Researcher: What is the target?

Modeller: It is a ricin B lectin domain-containing protein from Streptomyces, and the sequence may cover just one domain. The site spans strands and loops, combining a nonpolar patch with polar and charged neighbours.

Researcher: The target sequence is: MNHKLKTLTTAATGAVALVVMSVTPSQADTAHIYKNRHTGLCLAGKDRTVSQYDCSLAGTSSPRTGWTTSVVDPRYGFAMIRHEATGLCLDTNGSSVYLSGCSDQDLGQVWTFGSDGAMSPVAFGTRLTGWNDGGVSVRPAGDVDVVNKQKWDAV

The starting design, a 67-residue minibinder, is: MSKSILERIMEAGVASGKPSYLVLSSAGPIVVSERPDGDDPDAEIIPVVEDNIDEALRRADAFAARR

A model of the two together, with the target as the first chain:
Amino acid sequence: MNHKLKTLTTAATGAVALVVMSVTPSQADTAHIYKNRHTGLCLAGKDRTVSQYDCSLAGTSSPRTGWTTSVVDPRYGFAMIRHEATGLCLDTNGSSVYLSGCSDQDLGQVWTFGSDGAMSPVAFGTRLTGWNDGGVSVRPAGDVDVVNKQKWDAV
Amino acid sequence: MSKSILERIMEAGVASGKPSYLVLSSAGPIVVSERPDGDDPDAEIIPVVEDNIDEALRRADAFAARR
Repeated sequence: MNHKLKTLTTAATGAVALVVMSVTPSQADTAHIYKNRHTGLCLAGKDRTVSQYDCSLAGTSSPRTGWTTSVVDPRYGFAMIRHEATGLCLDTNGSSVYLSGCSDQDLGQVWTFGSDGAMSPVAFGTRLTGWNDGGVSVRPAGDVDVVNKQKWDAV
Repeated sequence: MSKSILERIMEAGVASGKPSYLVLSSAGPIVVSERPDGDDPDAEIIPVVEDNIDEALRRADAFAARR
């Protein structure tokens, strides 16, 4: 569970700026693997391509499944999702999903997470979707033959 | 004075000239160009126009506070 605390503070006398440093906002960044509930494969990246890949295999040439979620608006739970191996961020144009240089000015890089397992680009309102062939895209909610293609577990 | 990410997203939706809706549901706030029709019976659907963005933001904040 991430800290939402700003601690600090806060009273009128404010030496507040100092306290933020002591807890390192490690609470803002969380490492994850995202497993598709239908395919059983994990969200993966290589170069600028996003796909699904085996959740446990790793090689120097394989797609890599490590991600870091960084909260950019804790009020709504908005986050950017950074690919650890490339340093690039999960991005979408409303249909395709790919990796791009991280920028919070790129509204296609802002994601929210539903309690039902949805991962959604806030600006498009679609859902991250894993296909049987290992592909990944975003589609409207329910625009799939099996709803679990649009549900992911962060592990 | 910087605008929040959600405000910027709603402004972009209005500027597109297409219908724009803020959907407040268990999936969190999202912005769509077609009115959803029954995914979540408890979802709030707010049509967004230039004149109501501040009110839409207040409703989003209230929704987030009760989650």

How do they meet?

Modeller: Every structure here, and every gain, loss or lack of change, is a computational estimate, with nothing measured. The binder's first helix lies against target V72, Y76, F78, L107, V110, V122 and A123. Its second strand runs alongside target V122 and G125, and its second helix meets target R75 and Y76. This design is our initial reference, and each replacement is made on the best design so far.

Researcher: Give me a call on L6I: keep, cut, or indifferent?

Modeller: Cut; predicted binding worsens. Binder position 6, in the first helix, touches target Y76 and F78 with either side chain, so the contacts alone don't explain the loss. Isoleucine branches closer to the backbone, which may suit the helix or the aromatic rings less well.

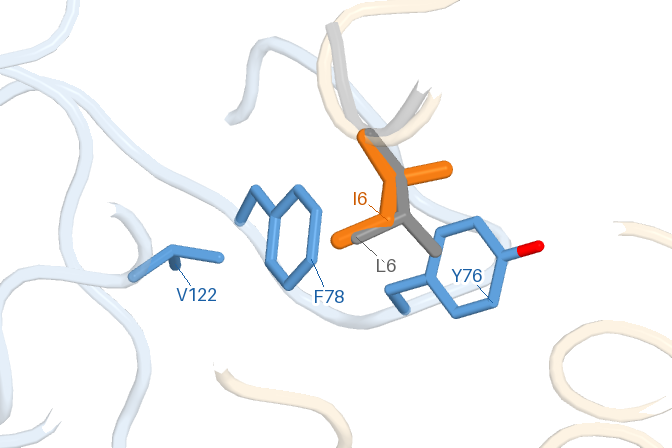
L6I beside target Y76, F78 and V122, with the old side chain gray, the new one orange and target residues blue. Each close-up shows one of several predicted models, with close polar atoms joined by dashes; the text goes by what most predictions agree on, which may be fewer bonds.

Researcher: Is predicted binding lost with I9F?

Modeller: Yes, it declines sharply. Binder I9, also in the first helix, nestles against target L107, V122 and A123. With phenylalanine, the model cannot place the binder reliably. A rigid ring is probably too bulky for that space.

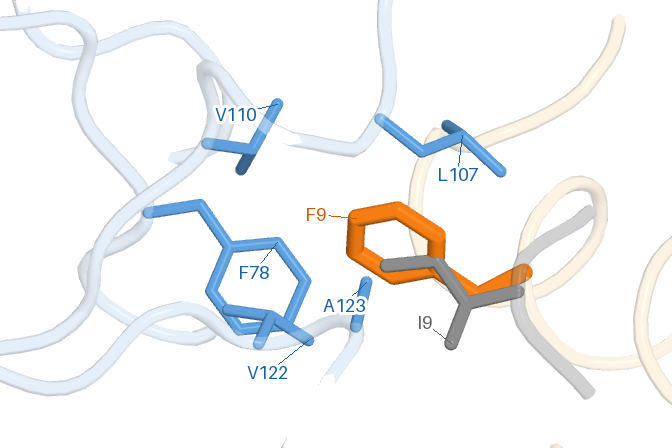
I9F with target F78, L107, V110, V122 and A123.

Researcher: Is the R8S variant expected to bind the target worse?

Modeller: Yes, it is predicted to be worse. Binder R8 reaches from the first helix to hydrogen-bond with the backbone of target D104. Serine only grazes target L107, and seems too short to make that bond.

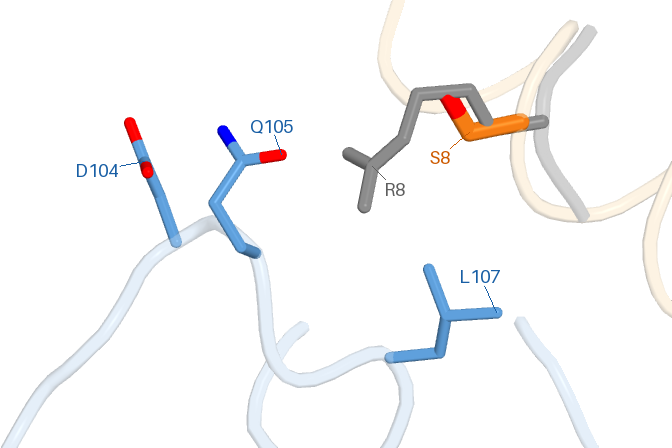
R8S with target D104, Q105 and L107.

Researcher: Say whether L6D raises predicted binding.

Modeller: It doesn't; the estimate falls a long way. Binder L6 rests against target Y76 and F78, while the aspartate design has no trustworthy bound arrangement. Burying a negative charge against aromatic rings would cost it water and give up nonpolar contact, a plausible cause.

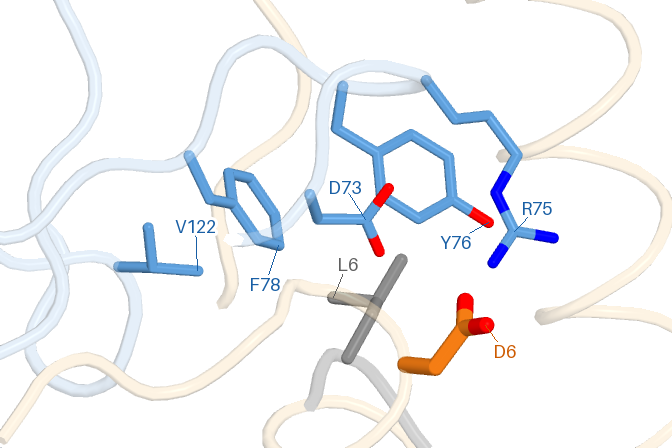
L6D, laid onto the reference pose, with target D73, R75, Y76, F78 and V122.

Researcher: What's the likely effect of I5E?

Modeller: Likely a loss in binding. Binder I5, in the first helix, covers target V72, F78 and V110. Glutamate still touches V72 and adds contact with target D73, including a hydrogen bond involving backbone, but it leaves F78 and V110 and sits near the negative charge of target D104. Lost nonpolar contact and repulsion probably outweigh the new bond.

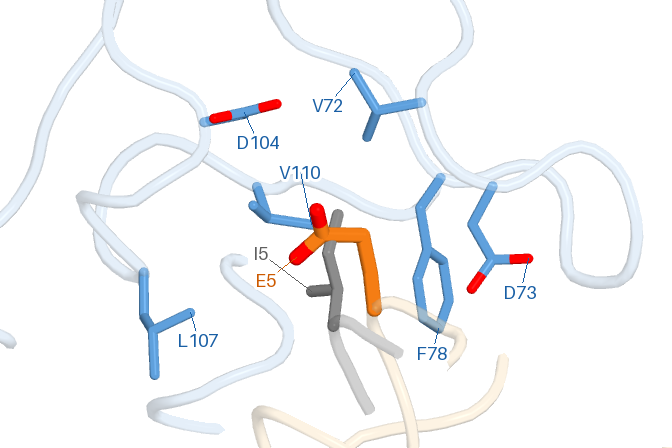
I5E with target V72, D73, F78, D104, L107 and V110.

Researcher: Does R8Y strengthen predicted binding to the target?

Modeller: No, the modelled binding gets weaker. Where binder R8 bonds to the backbone of target D104, tyrosine leaves the whole placement uncertain. It can donate a hydrogen bond, but it lacks arginine's flexibility and positive charge, and either could matter here.

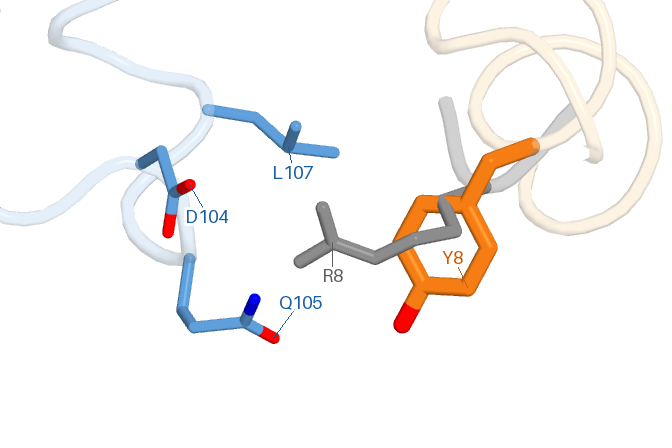
R8Y with target D104, Q105 and L107.

Researcher: And your call on I46F: keep, cut, or indifferent?

Modeller: Indifferent; predicted binding is essentially flat. Position 46 lies in the binder's third strand, and neither side chain makes lasting contact with the target. The ring appears to be tolerated without adding anything, so the reference keeps I46.

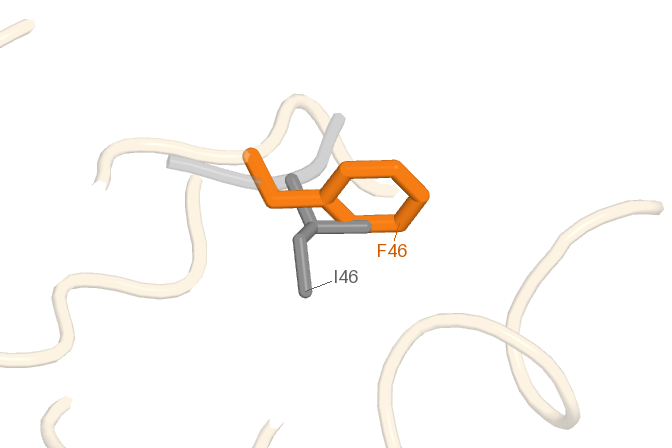
I46F, with no target residue close enough to draw.

Researcher: Does the model lose binding with A60V?

Modeller: Yes, predicted binding declines. Binder A60, in the second helix, sits against target Y76. With valine, the binder's position becomes doubtful. The gap may accommodate little more than a methyl group, and valine also favors helices less than alanine does.

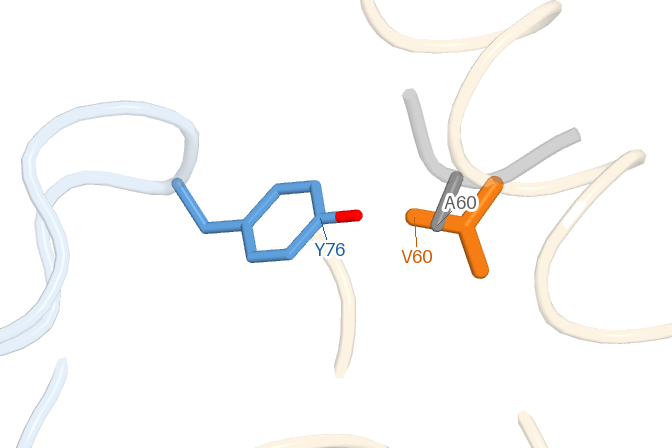
A60V with target Y76.

Researcher: Should we expect the I9L variant to bind worse?

Modeller: Yes, the prediction is worse. Leucine touches the same target residues as binder I9, namely L107, V122 and A123, but binder V32 loses its contact with target G125. Different branching may nudge the neighbouring strand. Together with I9F, this suggests that being nonpolar is not enough here, and shape matters too.

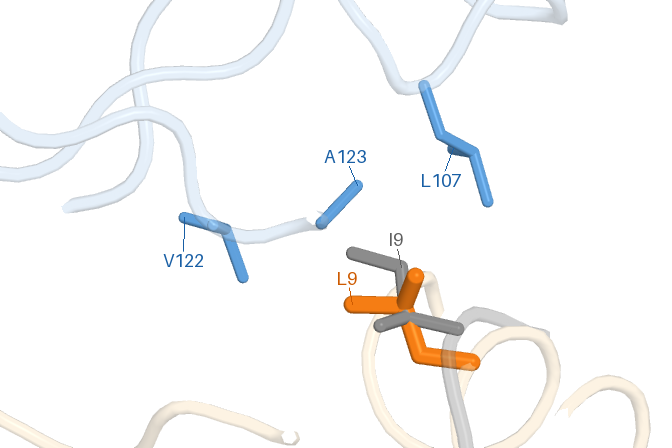
I9L with target L107, V122 and A123.

Researcher: Say whether L6F raises the binding estimate.

Modeller: It does; predicted binding rises. Phenylalanine keeps leucine's contacts with target Y76 and F78 and extends to target V122. Elsewhere, binder I9 picks up target V110 and binder S26 gains a backbone hydrogen bond to target S115, though binder I5 loses target F78. The broad ring probably fills this aromatic patch better than leucine or isoleucine, without aspartate's charge. This design becomes the reference.

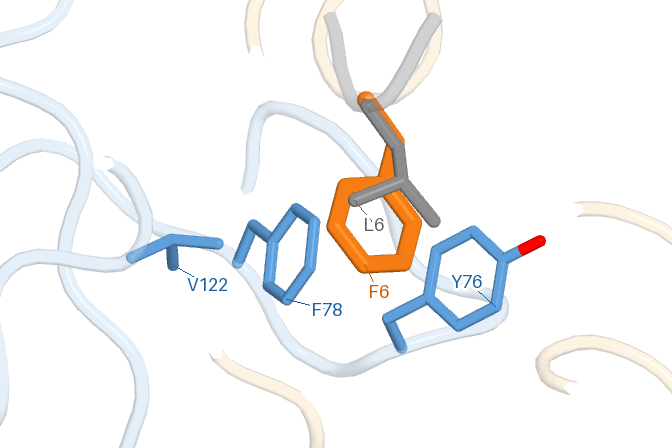
L6F with target Y76, F78 and V122.

Researcher: What is S26Q likely to do?

Modeller: Likely it brings a gain in binding. Binder S26, in a loop, pairs backbone to backbone with target S115 and has a further hydrogen bond to that residue. Glutamine keeps the backbone pairing, drops the other bond and leans against target D116. Its longer, uncharged polar side chain may suit this acidic edge, though no hydrogen bond to D116 is modelled. The reference now carries L6F/S26Q.

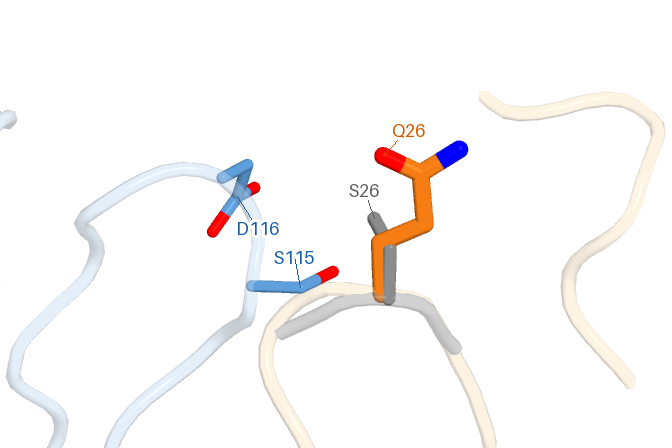
S26Q with target S115 and D116.

Researcher: Does P29M strengthen binding in the model?

Modeller: No, predicted binding gets much weaker. Binder P29, in the loop just before the second strand, lies against target Y76 and F78. Methionine keeps only Y76. Proline's compact ring sits well on aromatic faces and restrains the backbone, so the replacement may sacrifice both fit and loop shape.

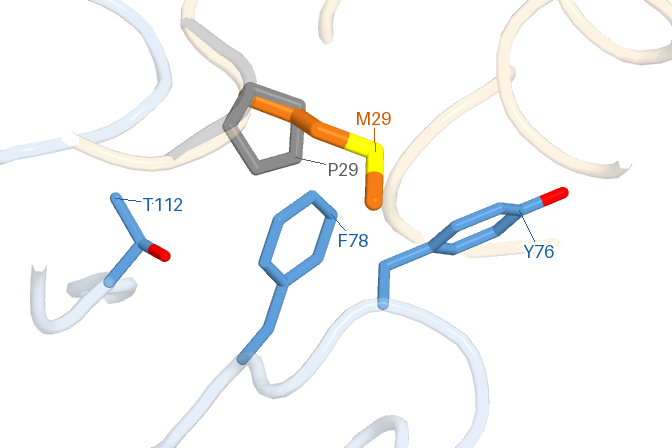
P29M with target Y76, F78 and T112.

Researcher: Keep, cut, or indifferent on I30V?

Modeller: Keep; predicted binding improves. Binder I30, in the second strand, touches target G125, while valine touches both G125 and V122. Valine retains the branching that suits a strand, and being one carbon smaller may let it settle closer. The reference becomes L6F/S26Q/I30V.

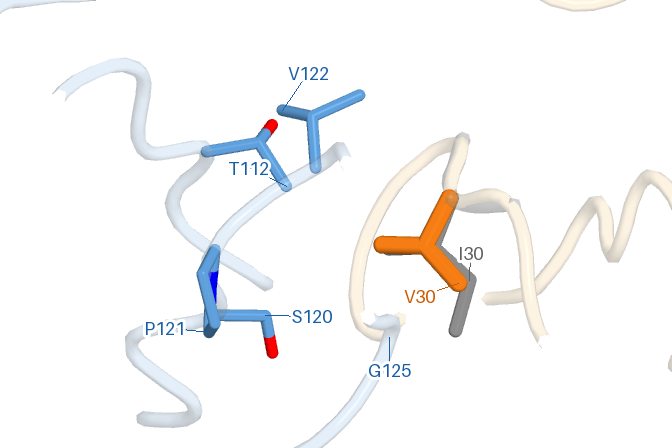
I30V with target T112, S120, P121, V122 and G125.

Researcher: Is any predicted binding lost with F6L?

Modeller: Yes, the estimate declines. Back at leucine, binder position 6 keeps target Y76 and F78 but loses V122, and binder Q26 loses target D116. The ring's advantage thus persists alongside the later replacements, perhaps because it helps seat the whole binder. F6 stays.

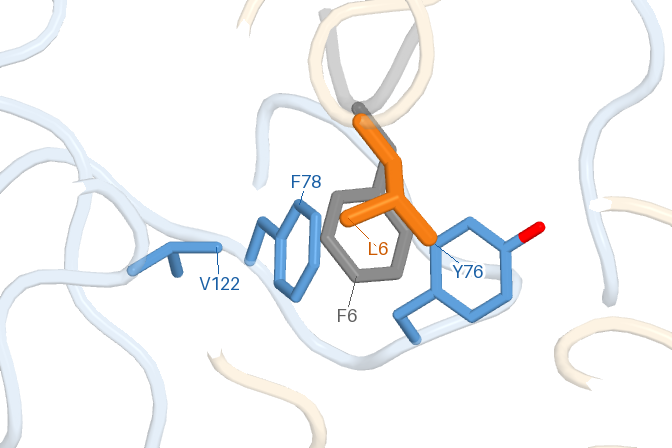
F6L with target Y76, F78 and V122.

Researcher: Is the S20A variant predicted to bind worse?

Modeller: Yes, far worse by the prediction. Binder S20 is a loop residue without persistent target contact, yet the alanine design yields no dependable complex. Interface contacts don't explain this. The serine hydroxyl might support the binder's own fold, but that is conjecture.

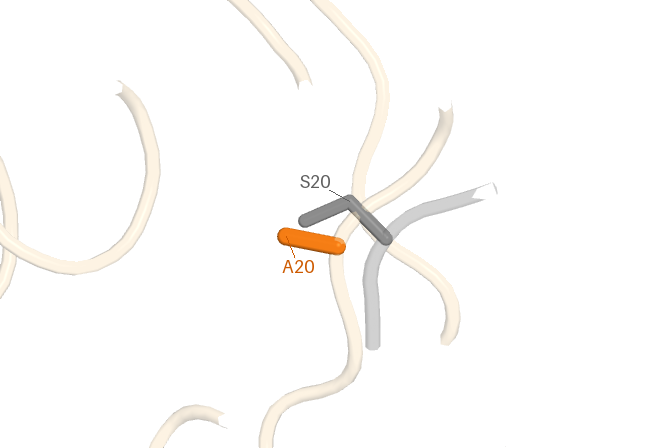
S20A, laid onto the reference pose, with no target residue close enough to draw.

Researcher: Say whether R8Q raises computed binding.

Modeller: It doesn't; it lowers the estimate greatly. In the current reference, binder R8 hydrogen-bonds to target Q105 as well as the backbone of D104. Glutamine makes neither bond and merely brushes target Q105 and L107. With serine and tyrosine also faring worse, arginine's combination of reach, charge and hydrogen-bond donors seems to be what counts.

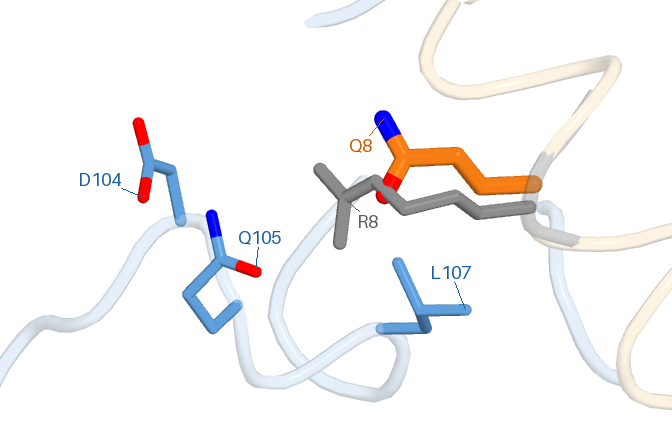
R8Q with target D104, Q105 and L107.

Researcher: Which design comes out best overall?

Modeller: The one carrying L6F/S26Q/I30V. It is predicted to bind far better than the start, with a confidently modelled interface.

Its sequence is: MSKSIFERIMEAGVASGKPSYLVLSQAGPVVVSERPDGDDPDAEIIPVVEDNIDEALRRADAFAARR

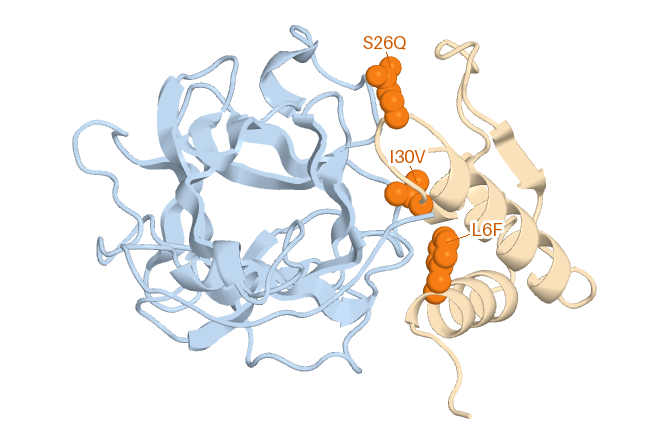
The whole final complex, with the target pale blue, the binder pale orange and the side chains changed by L6F/S26Q/I30V as orange spheres.

Researcher: So what does this target want from a binder?

Modeller: The predictions favor a closely fitted nonpolar core. On the binder's first helix, that means a hydrophobic residue at position 5 for target V72 and V110, phenylalanine at 6 for target Y76, F78 and V122, and isoleucine at 9 for target L107, V110, V122 and A123. Proline at binder position 29 and a small alanine at 60 fit around target Y76, while valine at 30 suits target V122 and G125.

At the polar rim, they favor binder R8 for target D104 and Q105, and binder Q26 for target S115 and D116. The modelled interface also includes backbone pairing from binder V31 to target V122 and G125, binder V32 against G125, and binder A64 against Y76. Binder D61 forms a salt bridge with target R75 and a hydrogen bond with Y76. Those positions are untested, so their importance is inferred from contacts alone.

The predictions argue against acidic side chains at binder positions 5 and 6, extra bulk at 9 or 60, swapping leucine and isoleucine at 6 or 9, and giving up R8 or P29. They also favor keeping binder S20, even though it has no lasting contact with the target.